Client: My target is bacterial D,D-heptose 1,7-bisphosphate phosphatase: MTRAVFLDRDGVLNRAIIHNGKPHPPANLDEFEIPADVPGALMTLRDAGFLLIGATNQPDVARGTQTRAMVEAINAAICAALPLDEIRVCYHDDADNCECRKPKPGLILQAARTHAIDLAASFMIGDRWKDVEAGRRAGCATILIQANHTEPIPSEPDYRAQSLAQAANWIITRTRG

My starting design is a 63-residue minibinder: SALKKLLRILKKIYRFRLKYSKRDEPYSYEKYAEQVEKFIRAFLEVQREEKEAKKKGLKPLRR

Structure prediction before any mutation:
Amino acid sequence: MTRAVFLDRDGVLNRAIIHNGKPHPPANLDEFEIPADVPGALMTLRDAGFLLIGATNQPDVARGTQTRAMVEAINAAICAALPLDEIRVCYHDDADNCECRKPKPGLILQAARTHAIDLAASFMIGDRWKDVEAGRRAGCATILIQANHTEPIPSEPDYRAQSLAQAANWIITRTRG
Amino acid sequence: SALKKLLRILKKIYRFRLKYSKRDEPYSYEKYAEQVEKFIRAFLEVQREEKEAKKKGLKPLRR
């Protein structure tokens, strides 16, 4: 079975856009930026044999304030720029009662079925409480990247990192004998 | 223009690709080309939808 690192998109793979202390996704291709440490951190994990899978909530599509085509274009740009295997998306809002919107683990569980992933040997990295909770419910080890926005964190992650590079180093150290 | 925006984004993608590319990765060239093609197709779909919305007088969905 294969190991994976699941990663939130906004605030992890690309910079979140901060408005009034709250994180938002980039609205278009002009707002899209990749932090400088991200490519190297992902290569470290890929060289260690992990699948690298994005897992993102994009509820603005259900809300009608963003198009699916724009979400797919941003995701395609990120996948072209970074050594990711794929990005999985939930386009739903809370009212849709889906199984994929984090903190539900559906995106992670679906990827595990598709790729035969050993979730107990896998990791979820995010910058929000929903990411940590989705990872825990799926049976992954969880990493929270410190962000400059505030929100309650109802459960403790297995590790708190200052950057994706630090998270990658912790994963490598933890999984090598 | 749309072409200028496309070229700017492709240059950005390539700059990040160079940070981790290995020169002796023949399958990585095929994978990279596939991902760039997917991006170009997705970008063109965005342009098509925006053009269609403008023709119909619809407001853009973004702020």

Where does it sit?

Consultant: Its two helices cover a largely nonpolar target patch that includes Leu29, Pro39, Met43 and an alanine-rich helix from Ala69 to Ala81. All structures and binding outcomes here are computed, not measured.

Client: In the binder, Arg8 pairs with target Asp30, while Tyr20 hydrogen-bonds to the target backbone at Ala81 and Leu82. After R8K/Y20F/E49D/R62H, does it bind more or less avidly?

Consultant: Less avidly, by prediction. Phe20 still meets target Met43, Leu82 and Pro83 but makes neither hydrogen bond, and Lys8 loses the salt bridge. Either loss could matter.

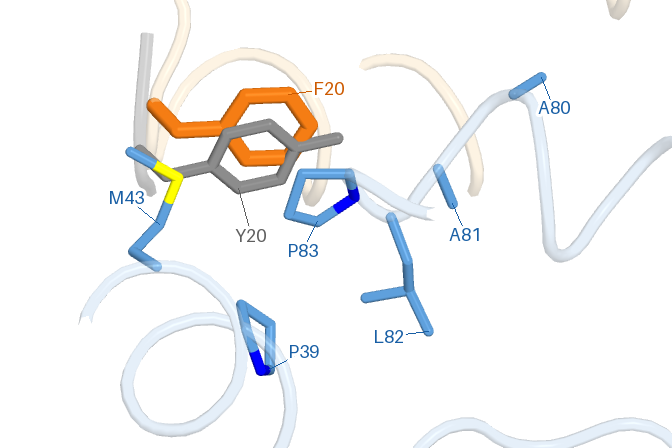
Y20F beside target Met43, Ala81 and Leu82, with the old side chain gray, the new one orange and target residues blue. Each close-up shows one of several predicted models, with close polar atoms joined by dashes; a bond that most other predictions lack is treated as absent in the text.

Client: Binder Gln35 rests on target Cys79 and Ala80, and Phe39 on target Leu29, Ala76 and Ala77. Is Q35A/K38G/F39W/E50D favourable or unfavourable?

Consultant: Strongly unfavourable in the prediction, with no reliable pose to inspect. Tryptophan may crowd the interface, or glycine may loosen the helix.

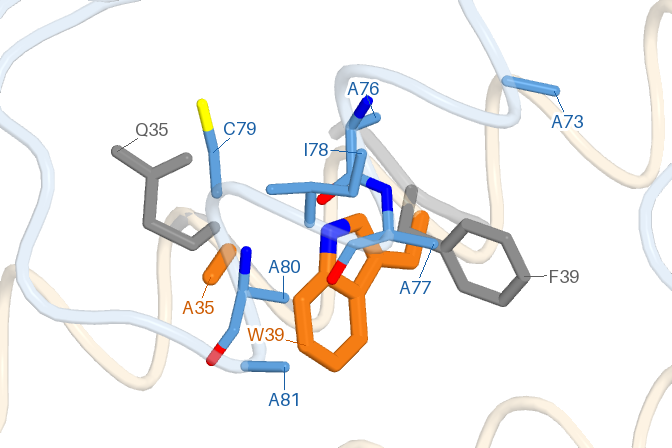
F39W/Q35A laid onto the parent's pose, near target Ala76, Ala77 and Ala80.

Client: I need a binder at least as good as the parent, meaning the best so far. Does Y20E/K38S/E50L/L61F clear that bar? It replaces Tyr20 again, and Leu61, which touches target Thr67.

Consultant: No, it is predicted to fall short. Phe61 spreads along target Gly64 to Thr67, but Glu20 keeps only target Met43. A carboxylate probably suits that nonpolar spot poorly.

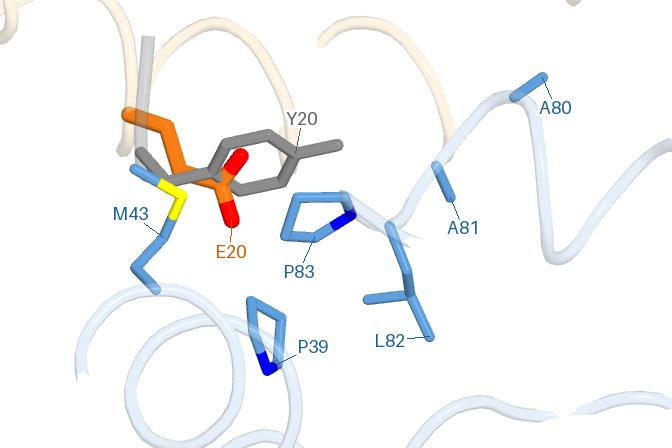
Y20E beside target Pro39, Met43 and Pro83.

Client: Binder Phe16 touches target Ile34, Pro39 and Ala81; Asp24 has no steady partner. Is binding more or less avid after F16A/D24Y?

Consultant: More avid, the model suggests, so this becomes the parent. Ala16 keeps target Ala81, and Tyr24 makes no lasting contact in this structure. The contacts do not explain the gain.

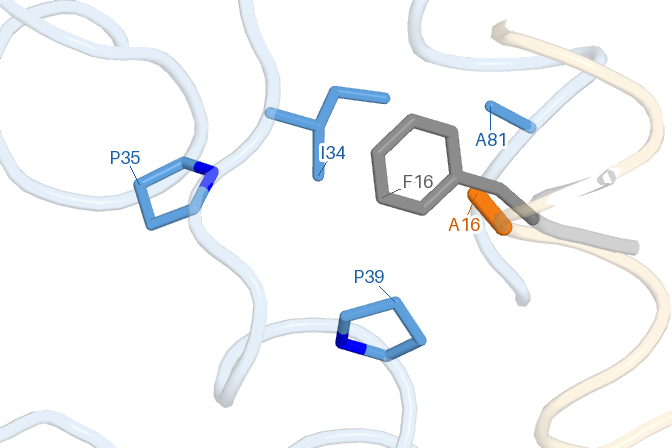
F16A beside target Ile34, Pro39 and Ala81.

Client: State whether R17Y/K19Q/Y27E/Q35R is favourable or unfavourable. Binder Lys19 contacts target Ala36 and Pro39, and Gln35 lies against target Cys79 and Ala80.

Consultant: Favourable, as computed, and all four substitutions carry forward. Gln19 loses a hydrogen bond to target Ala36, but Arg35 adds bonds to the target backbone at Cys79, Leu82 and Leu84. Arginine suits the carbonyls exposed where a helix ends, a plausible reason, though its effect is not isolated.

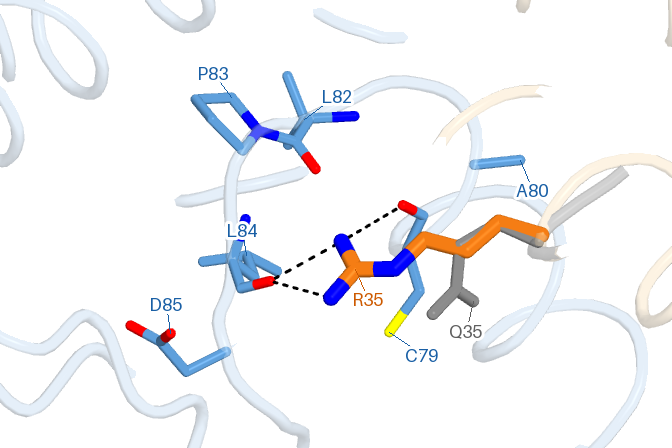
Q35R beside target Cys79, Leu82 and Leu84.

Client: In this parent, Arg23 reaches target Met43, Thr44 and Asp47. Does R23E/R35A/F39L/L61Q at least match it?

Consultant: No, predicted binding is weaker. Glu23 and Gln61 disengage, Ala35 cannot make arginine's hydrogen bonds, and Leu39 misses target Leu29. Glu23 may also be repelled by target Asp47, formerly a salt-bridge partner.

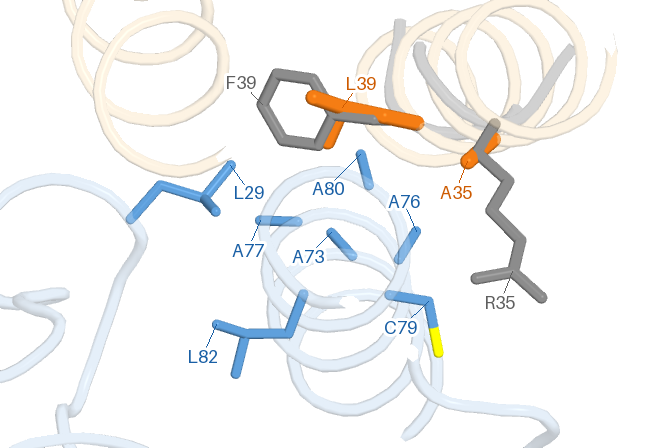
R35A/F39L near target Leu29, Ala76 and Cys79.

Client: R35N/L44E/L61F/R62K replaces the backbone-bonding Arg35, and Leu61, now against target Thr65 and Gln66. More avid or less?

Consultant: Apparently neither; modelled binding looks unchanged, and the parent stays. Asn35 keeps the bond to target Cys79. Broader packing by Phe61 and a new salt bridge from binder Lys22 to target Asp47 may offset the lost bonds.

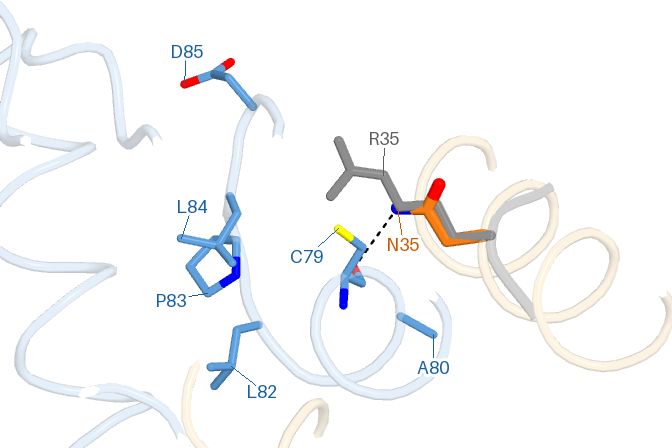
R35N beside target Cys79, Ala80 and Leu82.

Client: Binder Phe43 leans on target Leu29, while Glu45, Glu49 and Arg63 only graze the target. Is F43L/E45S/E49D/R63L favourable or unfavourable?

Consultant: Unfavourable, by prediction. Leu43 hardly reaches target Leu29 and the other new residues remain marginal, so losing the ring is the likeliest cause.

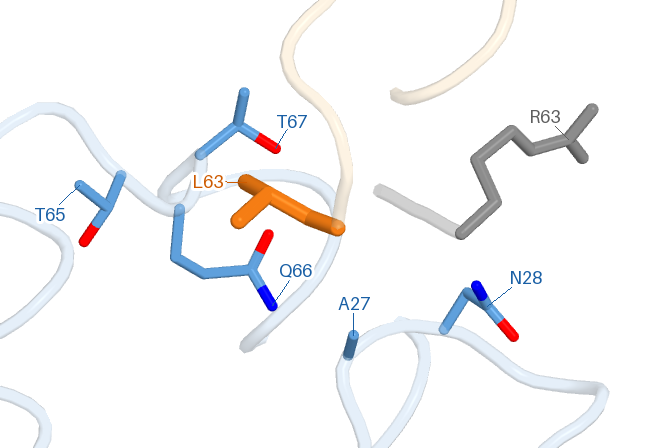
R63L near target Ala27 and Asn28.

Client: Binder Ile9 sits against target Leu29 and Phe32; Lys55 has no regular contact. Does I9V/K55R clear the parent's bar?

Consultant: Yes, it is predicted to match the parent, without replacing it. Val9 keeps both partners, suggesting that isoleucine's extra carbon is dispensable.

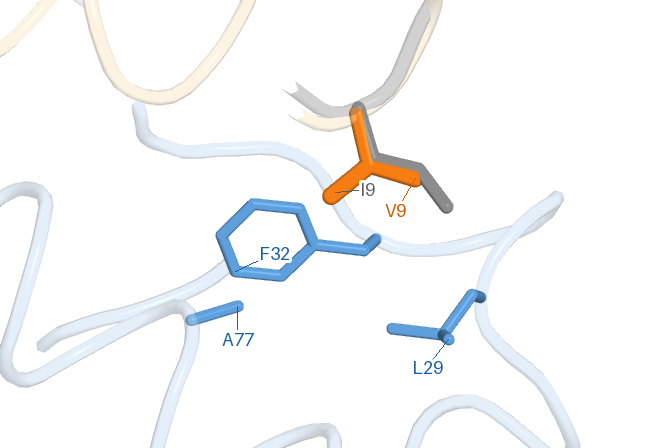
I9V beside target Leu29 and Phe32.

Client: Binder Val46 covers target Ala69 and Met70. Does V36S/E45Q/V46D/R62N, whose other positions only skim the target, bind more or less avidly?

Consultant: Far less avidly, the computation suggests, and its placement is uncertain. Aspartate's charge against nonpolar side chains is a reasonable suspect.

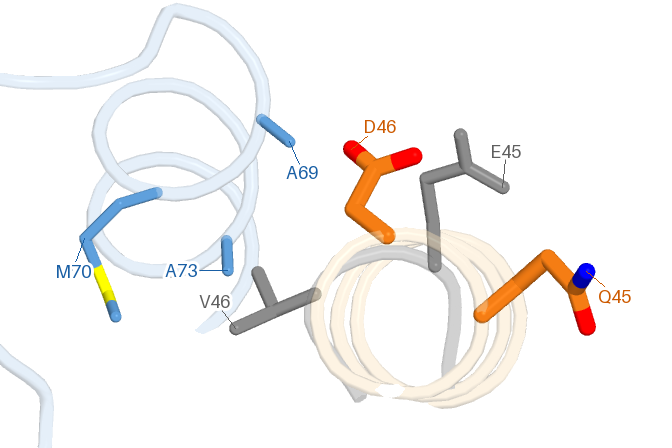
V46D/E45Q laid onto the parent's pose, near target Ala69, Met70 and Ala73.

Client: R23W/R35V/F43Y/R62S changes the binder's partners for target Asp47, Cys79 and Leu29. Favourable or unfavourable?

Consultant: Unfavourable, as modelled. Tyr43 retains target Leu29, but Trp23 loses its hold and Val35 touches only target Ala80. The missing polar contacts of Arg23 and Arg35 probably contribute.

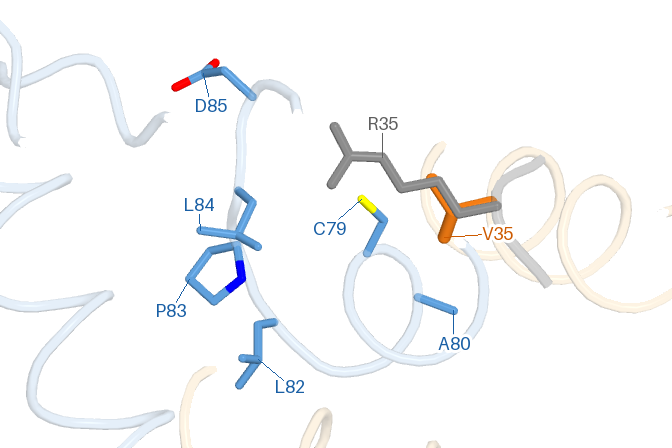
R35V beside target Cys79, Ala80 and Leu84.

Client: Binder Tyr20 and Tyr24 both now touch target Met43 and Pro83, and Ala42 faces target Ala73. Is Y20W/Y24D/A42V/R62K at least as good as the parent?

Consultant: Yes, about equal in prediction, so the parent stays. Trp20 preserves most of the packing and the hydrogen bond to target Ala81, which may explain why it is tolerated. Asp24 disengages, while Val42 adds target Glu72.

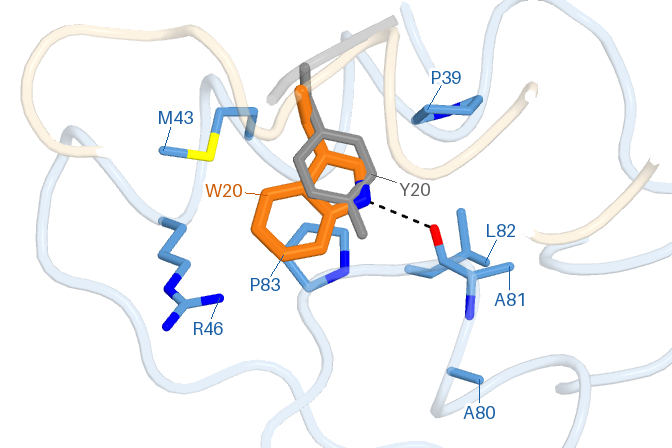
Y20W beside target Pro39, Met43 and Ala81.

Client: Binder Ile13 nestles among target Ala77, Ala80 and Ala81, and Leu61 by target Thr65 and Gln66. After I13A/L61H, is binding more or less avid?

Consultant: Much less avid, by prediction. His61 still meets that loop, but Ala13 reaches only target Ala80, and the binder loses its bonds to target Asp30 and Phe32. Small target alanines probably need a larger partner to fill the space above them.

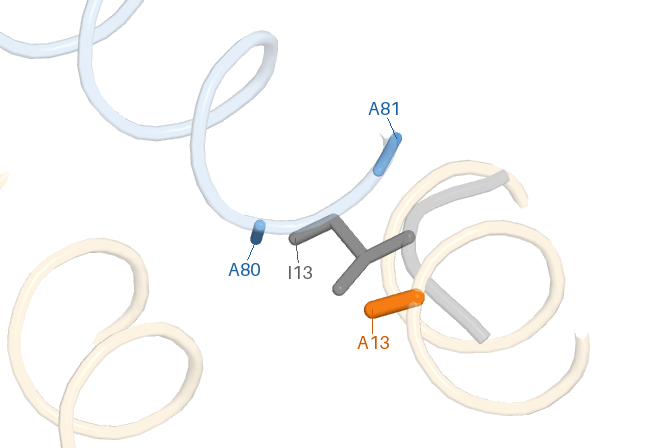
I13A near target Ala80 and Ala81, with the parent laid onto the new pose.

Client: Is I9V/E50K favourable or unfavourable? Binder Ile9 contacts target Leu29 and Phe32, and Glu50 just brushes target Met70.

Consultant: Neither; it looks neutral in the model and is not kept. Val9 again holds both partners, and Lys50 finds none, so the charge reversal seems to matter little.

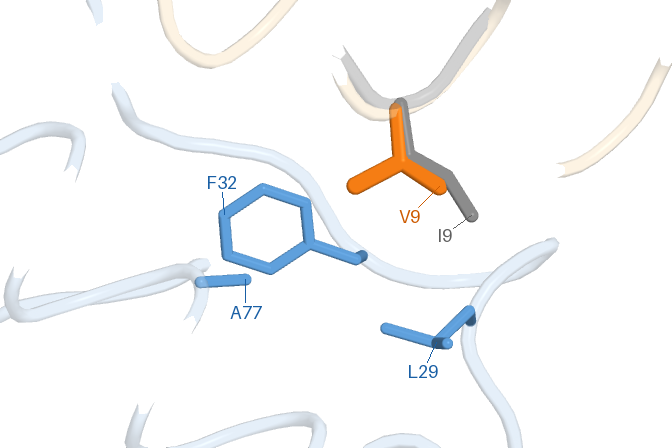
I9V near target Leu29, Phe32 and Ala77.

Client: R35V/V36L/A42R/V46W alters the binder residues lying along the target helix from Ala69 to Ala80. Does it meet the parent's standard?

Consultant: No, it is expected to bind less well. Trp46 reaches target Asn28, Leu29 and Met70, but Val35 makes no hydrogen bonds to the target, and binder Arg8 loses target Asp30. The new packing apparently does not compensate.

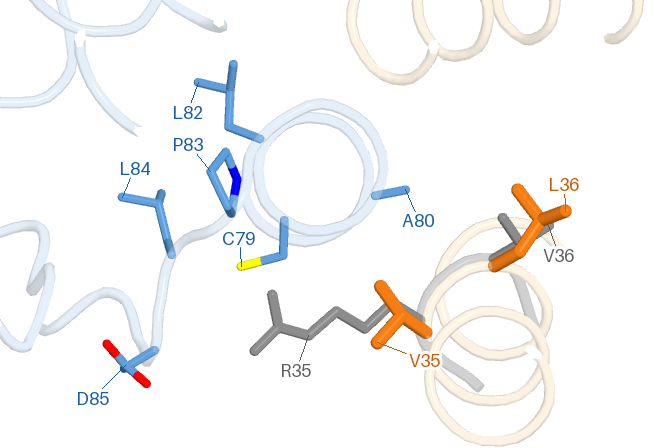
R35V/V36L beside target Cys79, Ala80 and Leu82.

Client: Binder Tyr24 lies on target Met43, Arg46 and Pro83, and Ala42 on target Ala73. More avid or less after Y24R/A42R?

Consultant: Far less avid in the prediction, with a different pose. Arg24 hydrogen-bonds to target Thr44, while Arg42 lands near target Arg68. Charge repulsion or added bulk may be responsible.

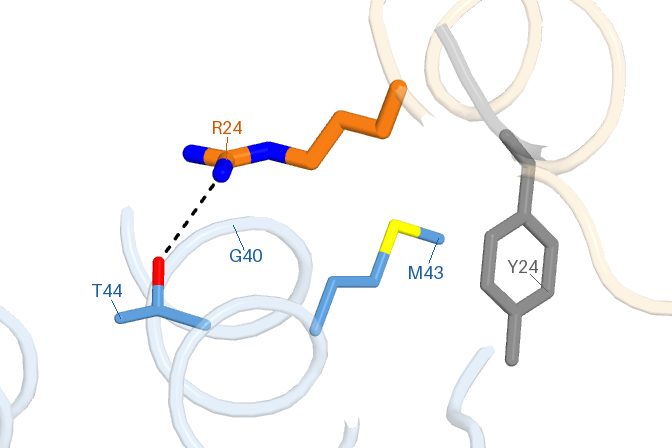
Y24R near target Gly40, Met43 and Thr44, with the parent laid onto the new pose.

Client: Binder Ile13, Tyr20 and Phe39 together cover target Ala76, Ala77, Ala80 and Ala81. State whether I13F/Y20W/F39T/E49F is favourable or unfavourable.

Consultant: Strongly unfavourable, as computed, and the pose shifts. Phe13 extends to target Leu29 and Phe32, while Thr39 scarcely meets target Ala76. Trp20 appears in an earlier neutral variant, so crowding at binder position 13 or lost packing at 39 seems likelier.

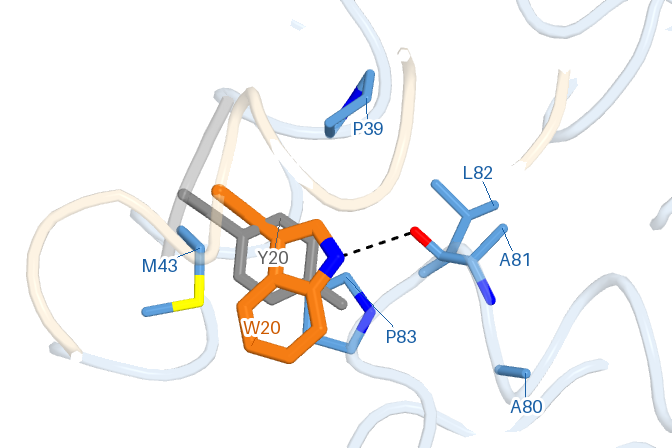
Y20W near target Met43, Leu82 and Pro83.

Client: Which design comes out best overall?

Consultant: By prediction, the one carrying F16A/R17Y/K19Q/D24Y/Y27E/Q35R: SALKKLLRILKKIYRAYLQYSKRYEPESYEKYAERVEKFIRAFLEVQREEKEAKKKGLKPLRR

Its interface is modelled with confidence, and it is expected to bind better than the start.

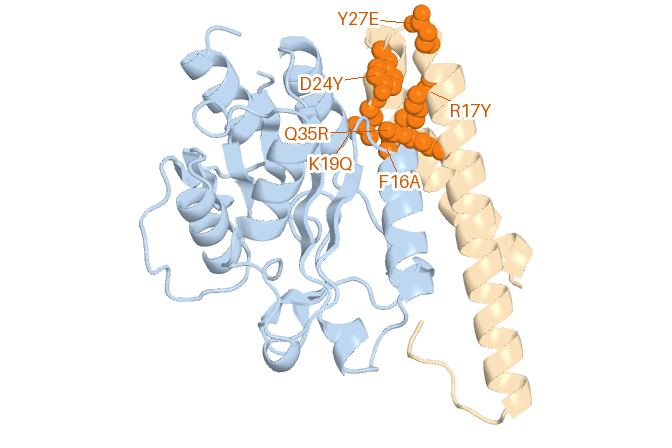
The final complex, with the target pale blue, the binder pale orange and side chains that differ from the start as orange spheres.

Client: What does this target want from a binder?

Consultant: The predictions favour a fitted nonpolar face, with binder Ile13, Phe39, Phe43 and Val46 covering the target's alanine-rich helix and Leu29. Isoleucine or valine serves at binder position 9, and alanine suffices at 16 and 42.

Around that face, they favour hydrogen-bond donors to the target backbone: tyrosine or perhaps tryptophan at binder position 20, and arginine or perhaps asparagine at 35. Binder Lys5, Arg8, Lys12 and Arg23 supply positive charge for target Asp30, Glu33 and Asp47.

They disfavour variants that shrink binder positions 13, 39 or 43, enlarge 13 or 39, put acids at 20 or 46, place arginine at 42, or strip the polar contacts from 20, 23 or 35. Because the substitutions come in groups, each single-position preference remains an inference.